# A nanobody against an ant Tudor domain-containing protein

A tyrosine stands on a helix of the target, with a leucine and acidic side chains on the following turns and loops close by. Its ring offers a surface for nonpolar packing, and its hydroxyl can form hydrogen bonds. The target is a Tudor domain-containing protein from Myrmicinae ants, possibly a single domain of it, and the binder is a 125-residue nanobody.

Target sequence: MEIQAINTRQLSRGPLNIKIIKVISPTYFWVHLNPTRRYLEELLEDLTRRMTRKGRLLRHNPDHVIPNELVAVCEGRMWQRGIVVQRERGNMVTVALRDWGRIIRRPISDMHLLEDQFRELRWQAIPYGLAHICPVGLRTRWPRRSRELTRLLLERREGWMRILVSITDKAAVVTLELKRESEDEMSSLKDLLISMGCAQHIDEKIMSTLPGII

Starting nanobody: QVQLQESGGGLVQAGGSLRLSCAASGRTYLIYGLGWFRQAPGKEREFVAAILVVNGETKYVDSVKGRFTISRDNSKNTVYLEMNSLKPEDTAVYYCGASKTWDEITTDPSQYDYWGQGTQVTVSS

Structure prediction before any mutation:
């Protein structure tokens, strides 16, 4: 049984209340939808209780820990849902925590079976990017300073997001209004990056044809 | 699974107000749509109002627009129906329904996955 992502084409184009949980670049960051953030908390609490009681019986067969395999894995005091990205040297596994937009590395022996009942909730982290902006020269990577500045300004912030264009079923470009800041501050970040020579403006037609930029 | 429990029904004079509550318990993280339906004696269960969890979008049947308000408390897994300016034709058993459909509000009772037991609302003339 596969875990489905939230389809951004089906989300409202009106304001969405969100929390920014992980920032990679101005055009690549992950959010949770605030109205359903407790759904993930409740699911992970249930998973943690289940794994505390029965986890020893749910260890994964190492031979079946292959790319795209769904797993349960412990991080700190909580069990998480993950998807295997790849096996590494030394019996290590790279696992994507798709509810958080994060990647972790763990020994293969830490991989456990994710029971079907924990697969029904869609992946809760949704990747997005700021509208109307790209790296100078249409490069595929943002400069390190642009990424670090964006992380400083956006990470862990709450606000309102409006989807302008869905690029794929799993990603979209957005405008943001942060909880303690107006939409003008988001325009100021865009203007700042452009004035620093780190970004250039793009119109809506070009924006809808570009692949995700990291 | 998911269990739904309605409360707040009763007898009220025309022009009066009631507030219905629906508390959800169990695997509530499967629920994205919450709605109120009503059924008068000898009639089919009909849509009243619904709210979509992900964005707070609401929908109402025309006969209650401006009089009824649906709202949700995320922290308590509870949906409310505030009913004002009640009329005798609002008399019915009111049912809370929950739907796994995450991206749209449905008015079709057959598209709701879980139901409460109902609460009686009686509006005297």
């Amino acid at each position: 049984m596969e875990i489905q992502a939230i389809n951004t084409r089906q989300l409202s184009r009106g304001p969405l209340n969100i929390k920014i949980i992980k920032v990679i670049s101005p055009t690549y960051f992950w959010v949770h939808l605030n109205p359903t953030r407790r759904y993930l908390e409740e699911l992970l609490e249930d998973l943690t209780r289940r794994m505390t009681r029965k986890g020893r019986l749910l260890r994964h067969n190492p031979d079946h820990v292959i790319p795209n395999e769904l797993v349960a894995v412990c991080e700190g005091r909580m069990w998480q849902r993950g998807i295997v990205v790849q096996r590494e040297r030394g019996n290590m596994v790279t696992v994507a925590l798709r509810d958080w937009g994060r990647i972790i590395r763990r020994p293969i022996s830490d991989m456990h079976l994710l029971e079907d009942q924990f697969r029904e909730l869609r992946w809760q982290a949704i990747p997005y990017g700021l509208a109307h902006i790209c790296p100078v020269g249409l490069r595929t990577r943002w400069p390190r300073r642009s990424r670090e500045l964006t992380r400083l300004l956006l990470e862990r912030r709450e606000g309102w997001m409006r989807i302008l264009v869905s690029i794929t079923d799993k990603a979209a470009v957005v405008t943001l209004e942060l909880k303690r800041e107006s939409e003008d501050e988001m325009s100021s970040l865009k203007d700042l990056l452009i004035s620093m020579g780190c970004a250039q403006h793009i119109d809506e037609k070009i924006m809808s044809t570009l692949p995700g930029i990291i | 699974q998911v269990q739904l429990q309605e409360s707040g029904g009763g007898l009220v004079q025309a022009g009066g107000s009631l507030r219905l509550s629906c508390a959800a318990s169990g695997r509530t993280y499967l629920i994205y749509g919450l709605g109120w339906f009503r059924q008068a004696p000898g009639k089919e269960r009909e849509f009243v109002a619904a709210i979509l969890v992900v964005n707070g979008e609401t929908k109402y049947v025309d006969s209650v627009k401006g009089r009824f308000t649906i709202s949700r408390d995320n922290s308590k897994n509870t949906v409310y129906l505030e009913m004002n300016s009640l009329k005798p034709e609002d008399t019915a058993v009111y049912y809370c329904g929950a739907s796994k459909t995450w991206d749209e509000i449905t008015t079709d009772p057959s598209q709701y996955d879980y139901w409460g037991q109902g609460t009686q609302v009686t509006v005297s003339s």

All structures here are predicted, and all effects on binding are computed from them rather than measured. Residues are numbered sequentially along each chain, without an antibody numbering scheme. Each candidate carries mutations in the nanobody and is compared with the parent, the best design so far. The starting nanobody has no reliably modelled position on the target.

## The CDR1 loop

The first candidate is Y32→K, at a CDR1 position whose contacts are still unknown. The mutation is predicted to weaken binding. Exchanging the ring for a flexible, positive side chain leaves the docking uncertain, so no contact explains the decline, and the parent stays.

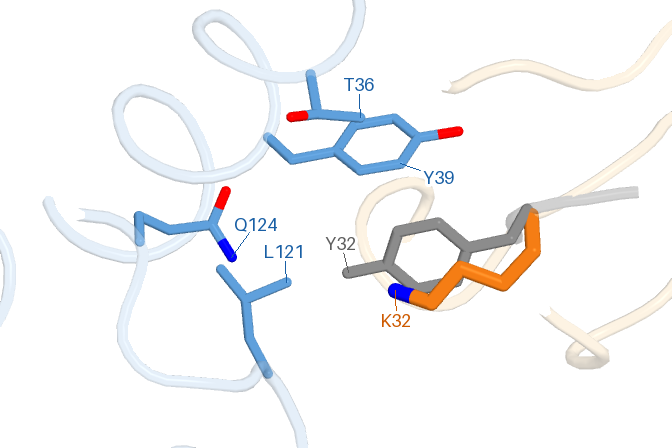
Y32→K is shown near target T36, Y39, L121 and Q124, with the old side chain gray, the new one orange and target residues blue. Here and below, any dashes link polar atoms that lie close in one sampled model; the text follows the consensus of the predictions, so the two can differ.

Next door, I31→R replaces a branched nonpolar residue that likewise has no assignable partner. Introduced into this binder, it impairs predicted binding. The arginine variant also lacks a trustworthy placement, and isoleucine is retained.

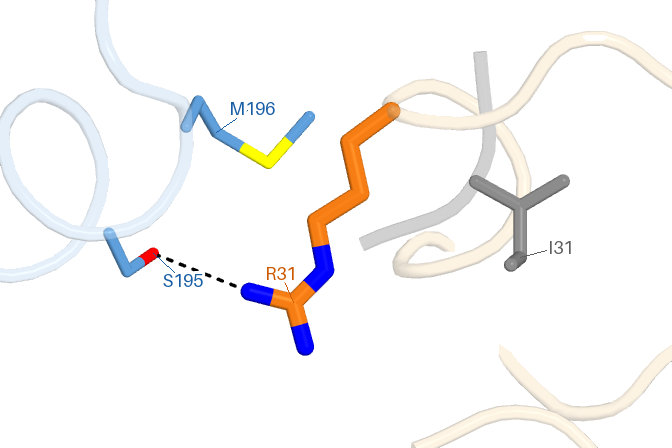
I31→R is shown near target S195 and M196, with the old binder laid onto the new pose.

L30→I/Y32→L changes two CDR1 residues, again without known contacts. Incorporating the pair is expected to reduce affinity. The complex remains too uncertain to show which mutation is responsible, and neither is kept.

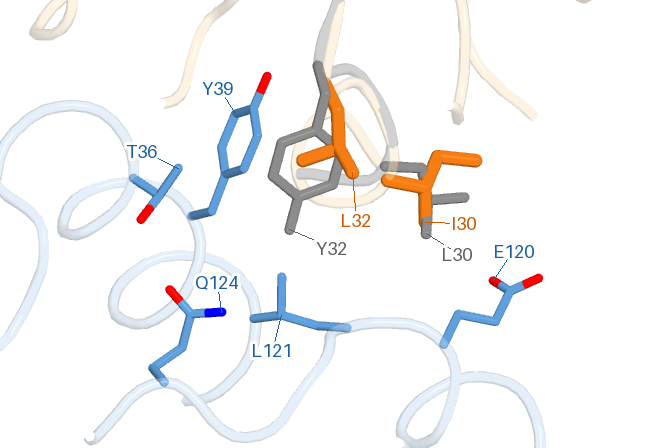
L30→I/Y32→L is shown with target T36, Y39, E120, L121 and Q124.

## CDR2 and the neighboring CDR1

V54→I adds a carbon to a CDR2 side chain with no established contacts. The variant's predicted affinity is higher than the parent's. The nanobody now docks convincingly, with I54 against target L11 and L33. A nonpolar side chain plausibly suits these leucines, although the contact alone may not explain why the whole complex settles. This candidate becomes the parent.

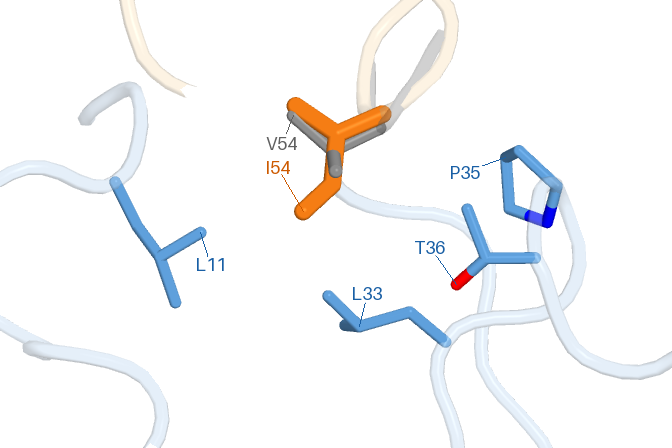
V54→I is shown with target L11, L33, P35 and T36.

I31→Y alters a residue whose backbone now forms a hydrogen bond with Y39, the target's helical tyrosine. This variant is predicted to perform worse than the parent, and its docking becomes unreliable. Both tyrosine and the earlier arginine are larger than isoleucine, which suggests limited room here. I31 stays.

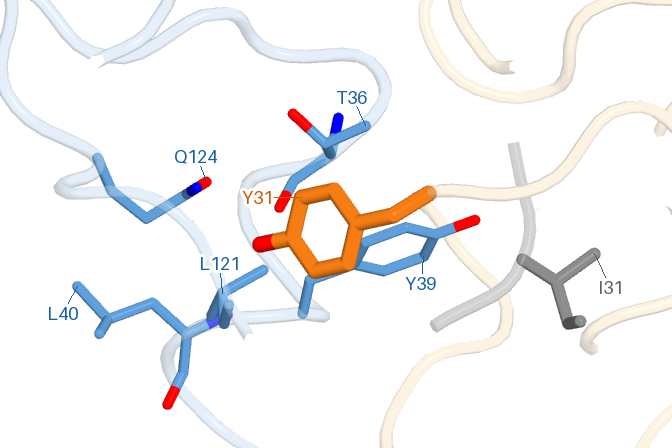
I31→Y is shown near target T36, Y39, L40, L121 and Q124, with the variant laid onto the earlier design's pose.

L52→R replaces a CDR2 leucine that makes no consistent contact with the target. The mutation improves modelled binding. R52 donates a hydrogen bond to the backbone of target Q10, probably because its long side chain reaches an acceptor that leucine cannot use. Binder W102 also gains a hydrogen bond to Q10 while leaving target N7, and binder Y29 loses its hold on target E42 and D46. R52 is carried forward.

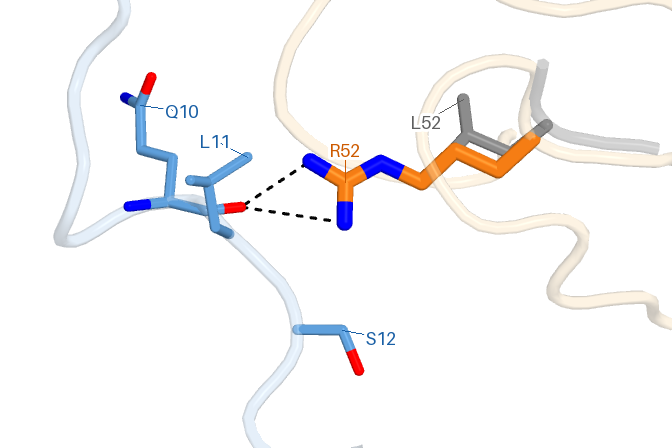
L52→R is shown with target Q10, L11 and S12.

G56→L adds a side chain at a CDR2 position that has no lasting target contact. In this binder, it has essentially no predicted effect on binding. The leucine finds no partner either, presumably because it lies outside the interface, so glycine remains.

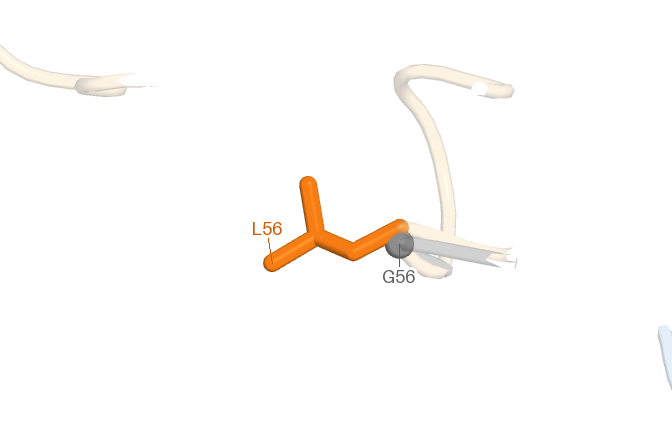
G56→L is shown, with no target residue close enough to draw.

Y32→M/N55→D changes both loops. In the parent, Y32 rests against target T36 and Y39, while N55 packs against target S12 and forms a hydrogen bond with it. Incorporating the pair is expected to boost affinity. M32 keeps the Y39 contact, and D55 lies against target L11 and S12, with a hydrogen bond to the S12 backbone. Binder Y29 recovers target E42 and D46, binder V53 meets Y39, and binder W102 lets go of target Q10.

Aspartate is well suited to accept a bond from a backbone NH, and flexible methionine may fit beside Y39 in a way that lysine and leucine did not. The two mutations cannot be credited separately, and both enter the parent.

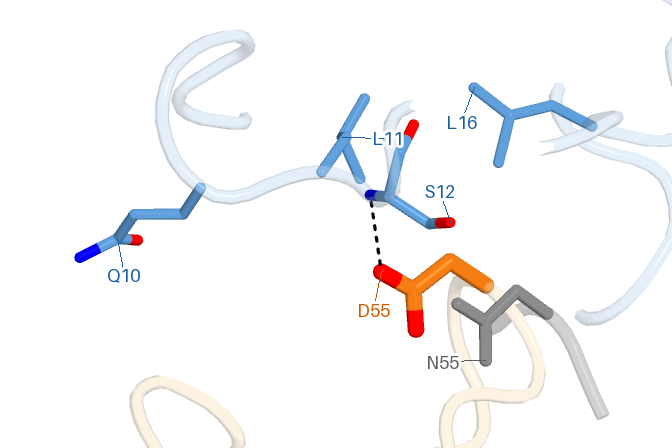
N55→D is shown with target Q10, L11, S12 and L16.

## CDR3 and the charged edge

T101→N/T106→V replaces two CDR3 threonines, neither in steady contact with the target. Predicted affinity is higher than the parent's. The new residues also stay clear of the target, but binder W102 gains packing against target L121. An indirect change in loop shape is possible, though the contacts do not establish it or single out either mutation. Both are kept.

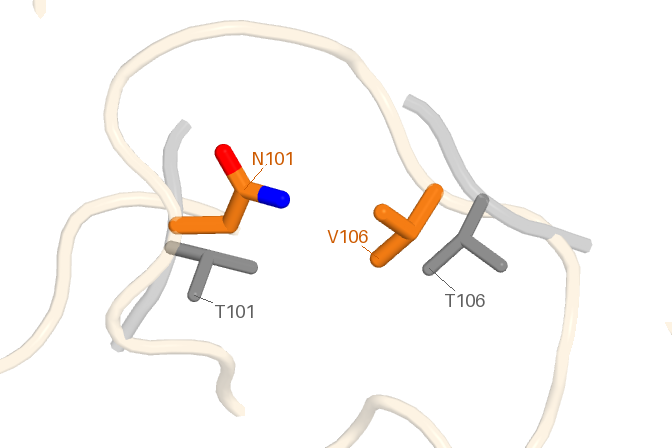
T101→N/T106→V is shown, with no target residue near enough to draw.

R27→N/E57→L changes two charged residues. R27, in CDR1, forms a salt bridge with target E120 and a hydrogen bond to the backbone of target Q117. E57, in CDR2, lies against target S12 and forms a hydrogen bond with it. The variant is predicted to perform worse than the parent. N27 only grazes target D46, and L57 has no stable partner. The salt bridge from binder K100 to E120 also disappears, as does binder Y29's packing against D46. Losing polar anchors at both sites is a likely cause, though their shares are unknown. The parent stays.

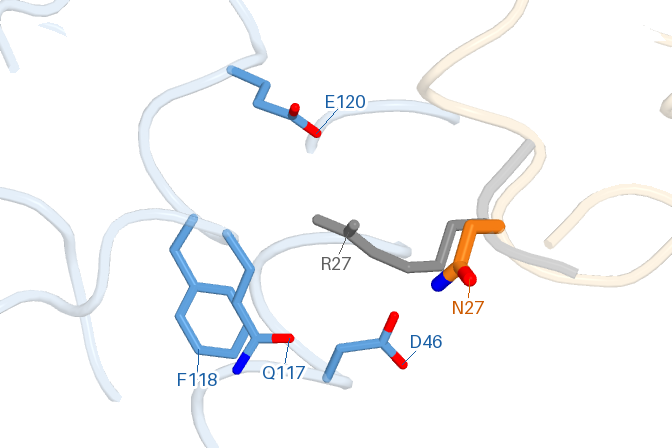
R27→N is shown with target D46, Q117, F118 and E120.

W102→Q replaces a large CDR3 ring that lies against target I6, L121 and R122. The mutation improves predicted binding. Q102 gives up I6 and L121 but still packs against R122 and adds a hydrogen bond to it. An amide may suit this charged edge better than a bulky indole, even though it touches less of the target. Q102 is carried forward.

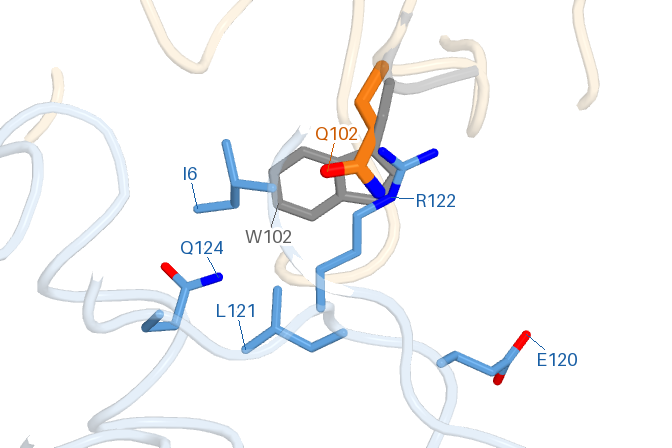
W102→Q is shown with target I6, E120, L121, R122 and Q124.

## Around target P35, Y39 and S12

I54→P alters a residue that now contacts target I6, L11, L33 and T36. Introduced into this binder, proline leaves predicted binding about the same. P54 retains only T36, while binder V53 gains target P35 and binder Y29 loses packing against target D46. Proline's rigidity or the new V53 contact may compensate, so isoleucine's wider reach seems dispensable at this stage. With no clear gain, I54 stays.

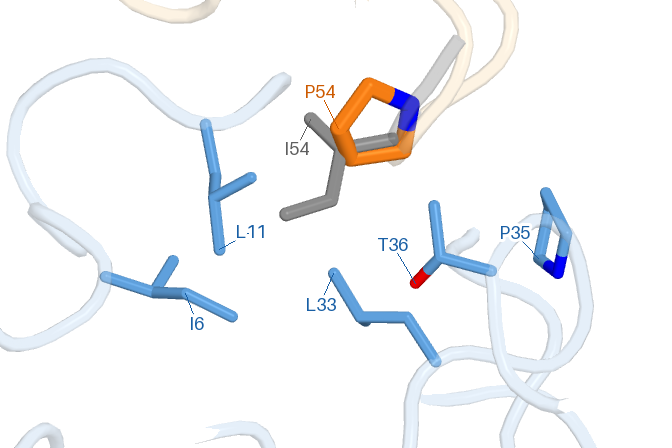
I54→P is shown with target I6, L11, L33, P35 and T36.

I31→T returns to the residue whose backbone bonds to target Y39. Incorporating threonine is expected to boost affinity. T31 preserves the backbone bond and adds a side-chain hydrogen bond to Y39, while binder V53 gains packing against target P35. Threonine branches as isoleucine does but is smaller and carries a hydroxyl, so it probably supplies a polar partner without the bulk of arginine or tyrosine. T31 joins the parent.

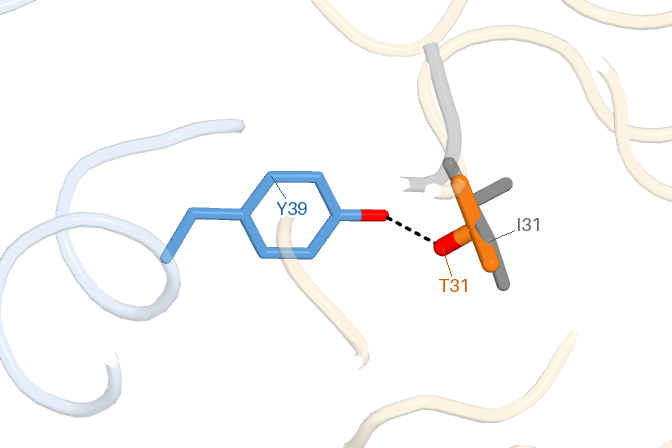
I31→T is shown with target Y39.

V53→L/D55→F enlarges two CDR2 residues. V53 sits against target P35 and Y39, and D55 rests on target S12 and bonds to its backbone. Predicted affinity is far lower than the parent's, and the variant has no dependable docking. Phenylalanine cannot reproduce the aspartate's hydrogen bond, and leucine may crowd the space by P35. Either could be responsible, and neither is kept.

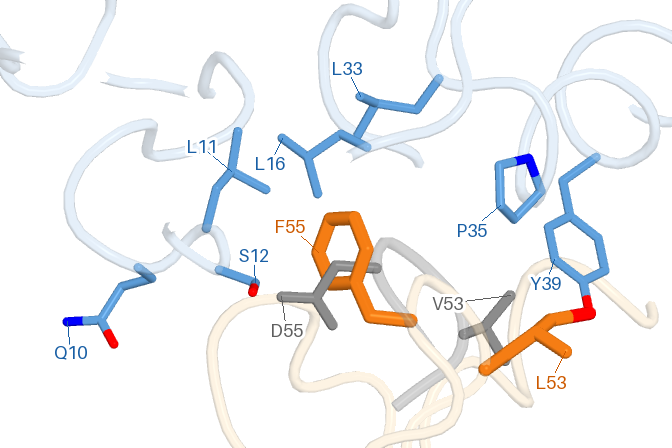
V53→L/D55→F is shown with target Q10, L11, S12, L16, L33, P35 and Y39.

D55→N/D103→E makes two conservative changes. D55 holds the target S12 backbone, while D103, in CDR3, packs against target Q10 and forms a salt bridge with target R122. The variant is predicted to perform far worse than the parent, and its placement becomes uncertain. Earlier parents docked with N55, which casts some suspicion on the longer E103 side chain. The surrounding sequence has changed since then, however, and neither mutation is tested alone. Both aspartates stay.

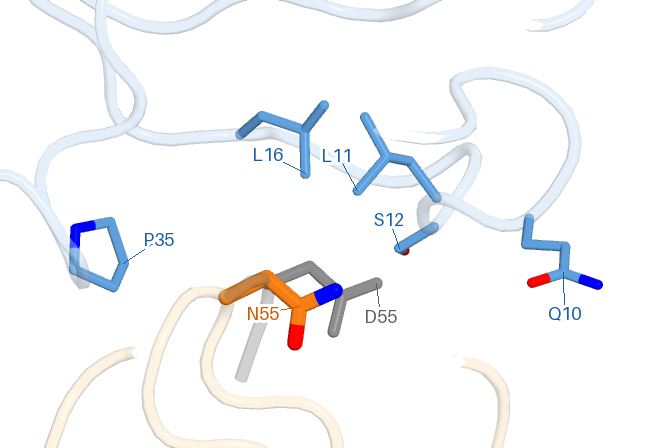
D55→N is shown near target Q10, L11, S12, L16 and P35, with the variant laid onto the earlier design's pose.

## The whole interface

The best design is the parent established by I31→T, and it carries I31→T/Y32→M/L52→R/V54→I/N55→D/T101→N/W102→Q/T106→V. Its interface is modelled with confidence, and its predicted binding is far better than that of the starting nanobody.

Final nanobody: QVQLQESGGGLVQAGGSLRLSCAASGRTYLTMGLGWFRQAPGKEREFVAAIRVIDGETKYVDSVKGRFTISRDNSKNTVYLEMNSLKPEDTAVYYCGASKNQDEIVTDPSQYDYWGQGTQVTVSS

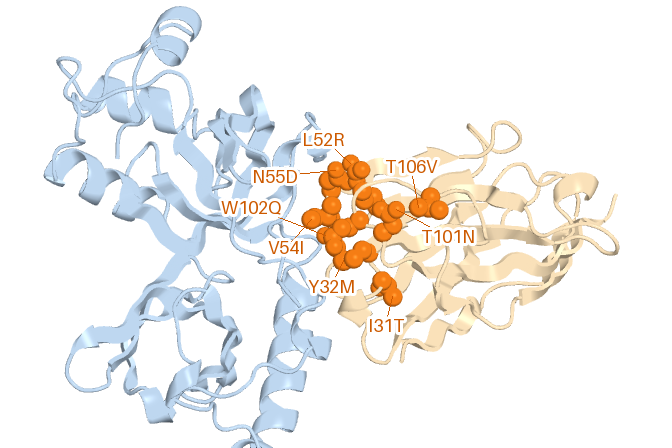
The final complex is shown with the target pale blue, the binder pale orange and side chains that differ from the start as orange spheres.

The predictions favor a binder that surrounds target Y39. Binder Y29, M32, V53 and framework R72 pack against it, and the small, polar T31 supplies hydrogen bonds. Nearby, binder T28 and framework N77 bond to target E42, and Y29 bonds to target D46. A nonpolar side chain at binder position 54 suits the adjacent patch, where isoleucine covers target I6, L11, L33 and T36, although proline does about as well.

Around this center, the models favor polar and charged partners. Binder R52 and D55 reach the backbone of target Q10 and S12, respectively, and binder E57 also bonds to S12. Positive R27 and K100 on the binder pair with target E120, while its Q102 and negative D103 meet target R122.

The predictions argue against large side chains at binder position 31, and prefer glutamine to tryptophan at 102. They also disfavor removing the charges at 27 and 57 together, or enlarging 53 and 55 together. Even conservative changes to the aspartates at 55 and 103 are predicted to be costly when combined.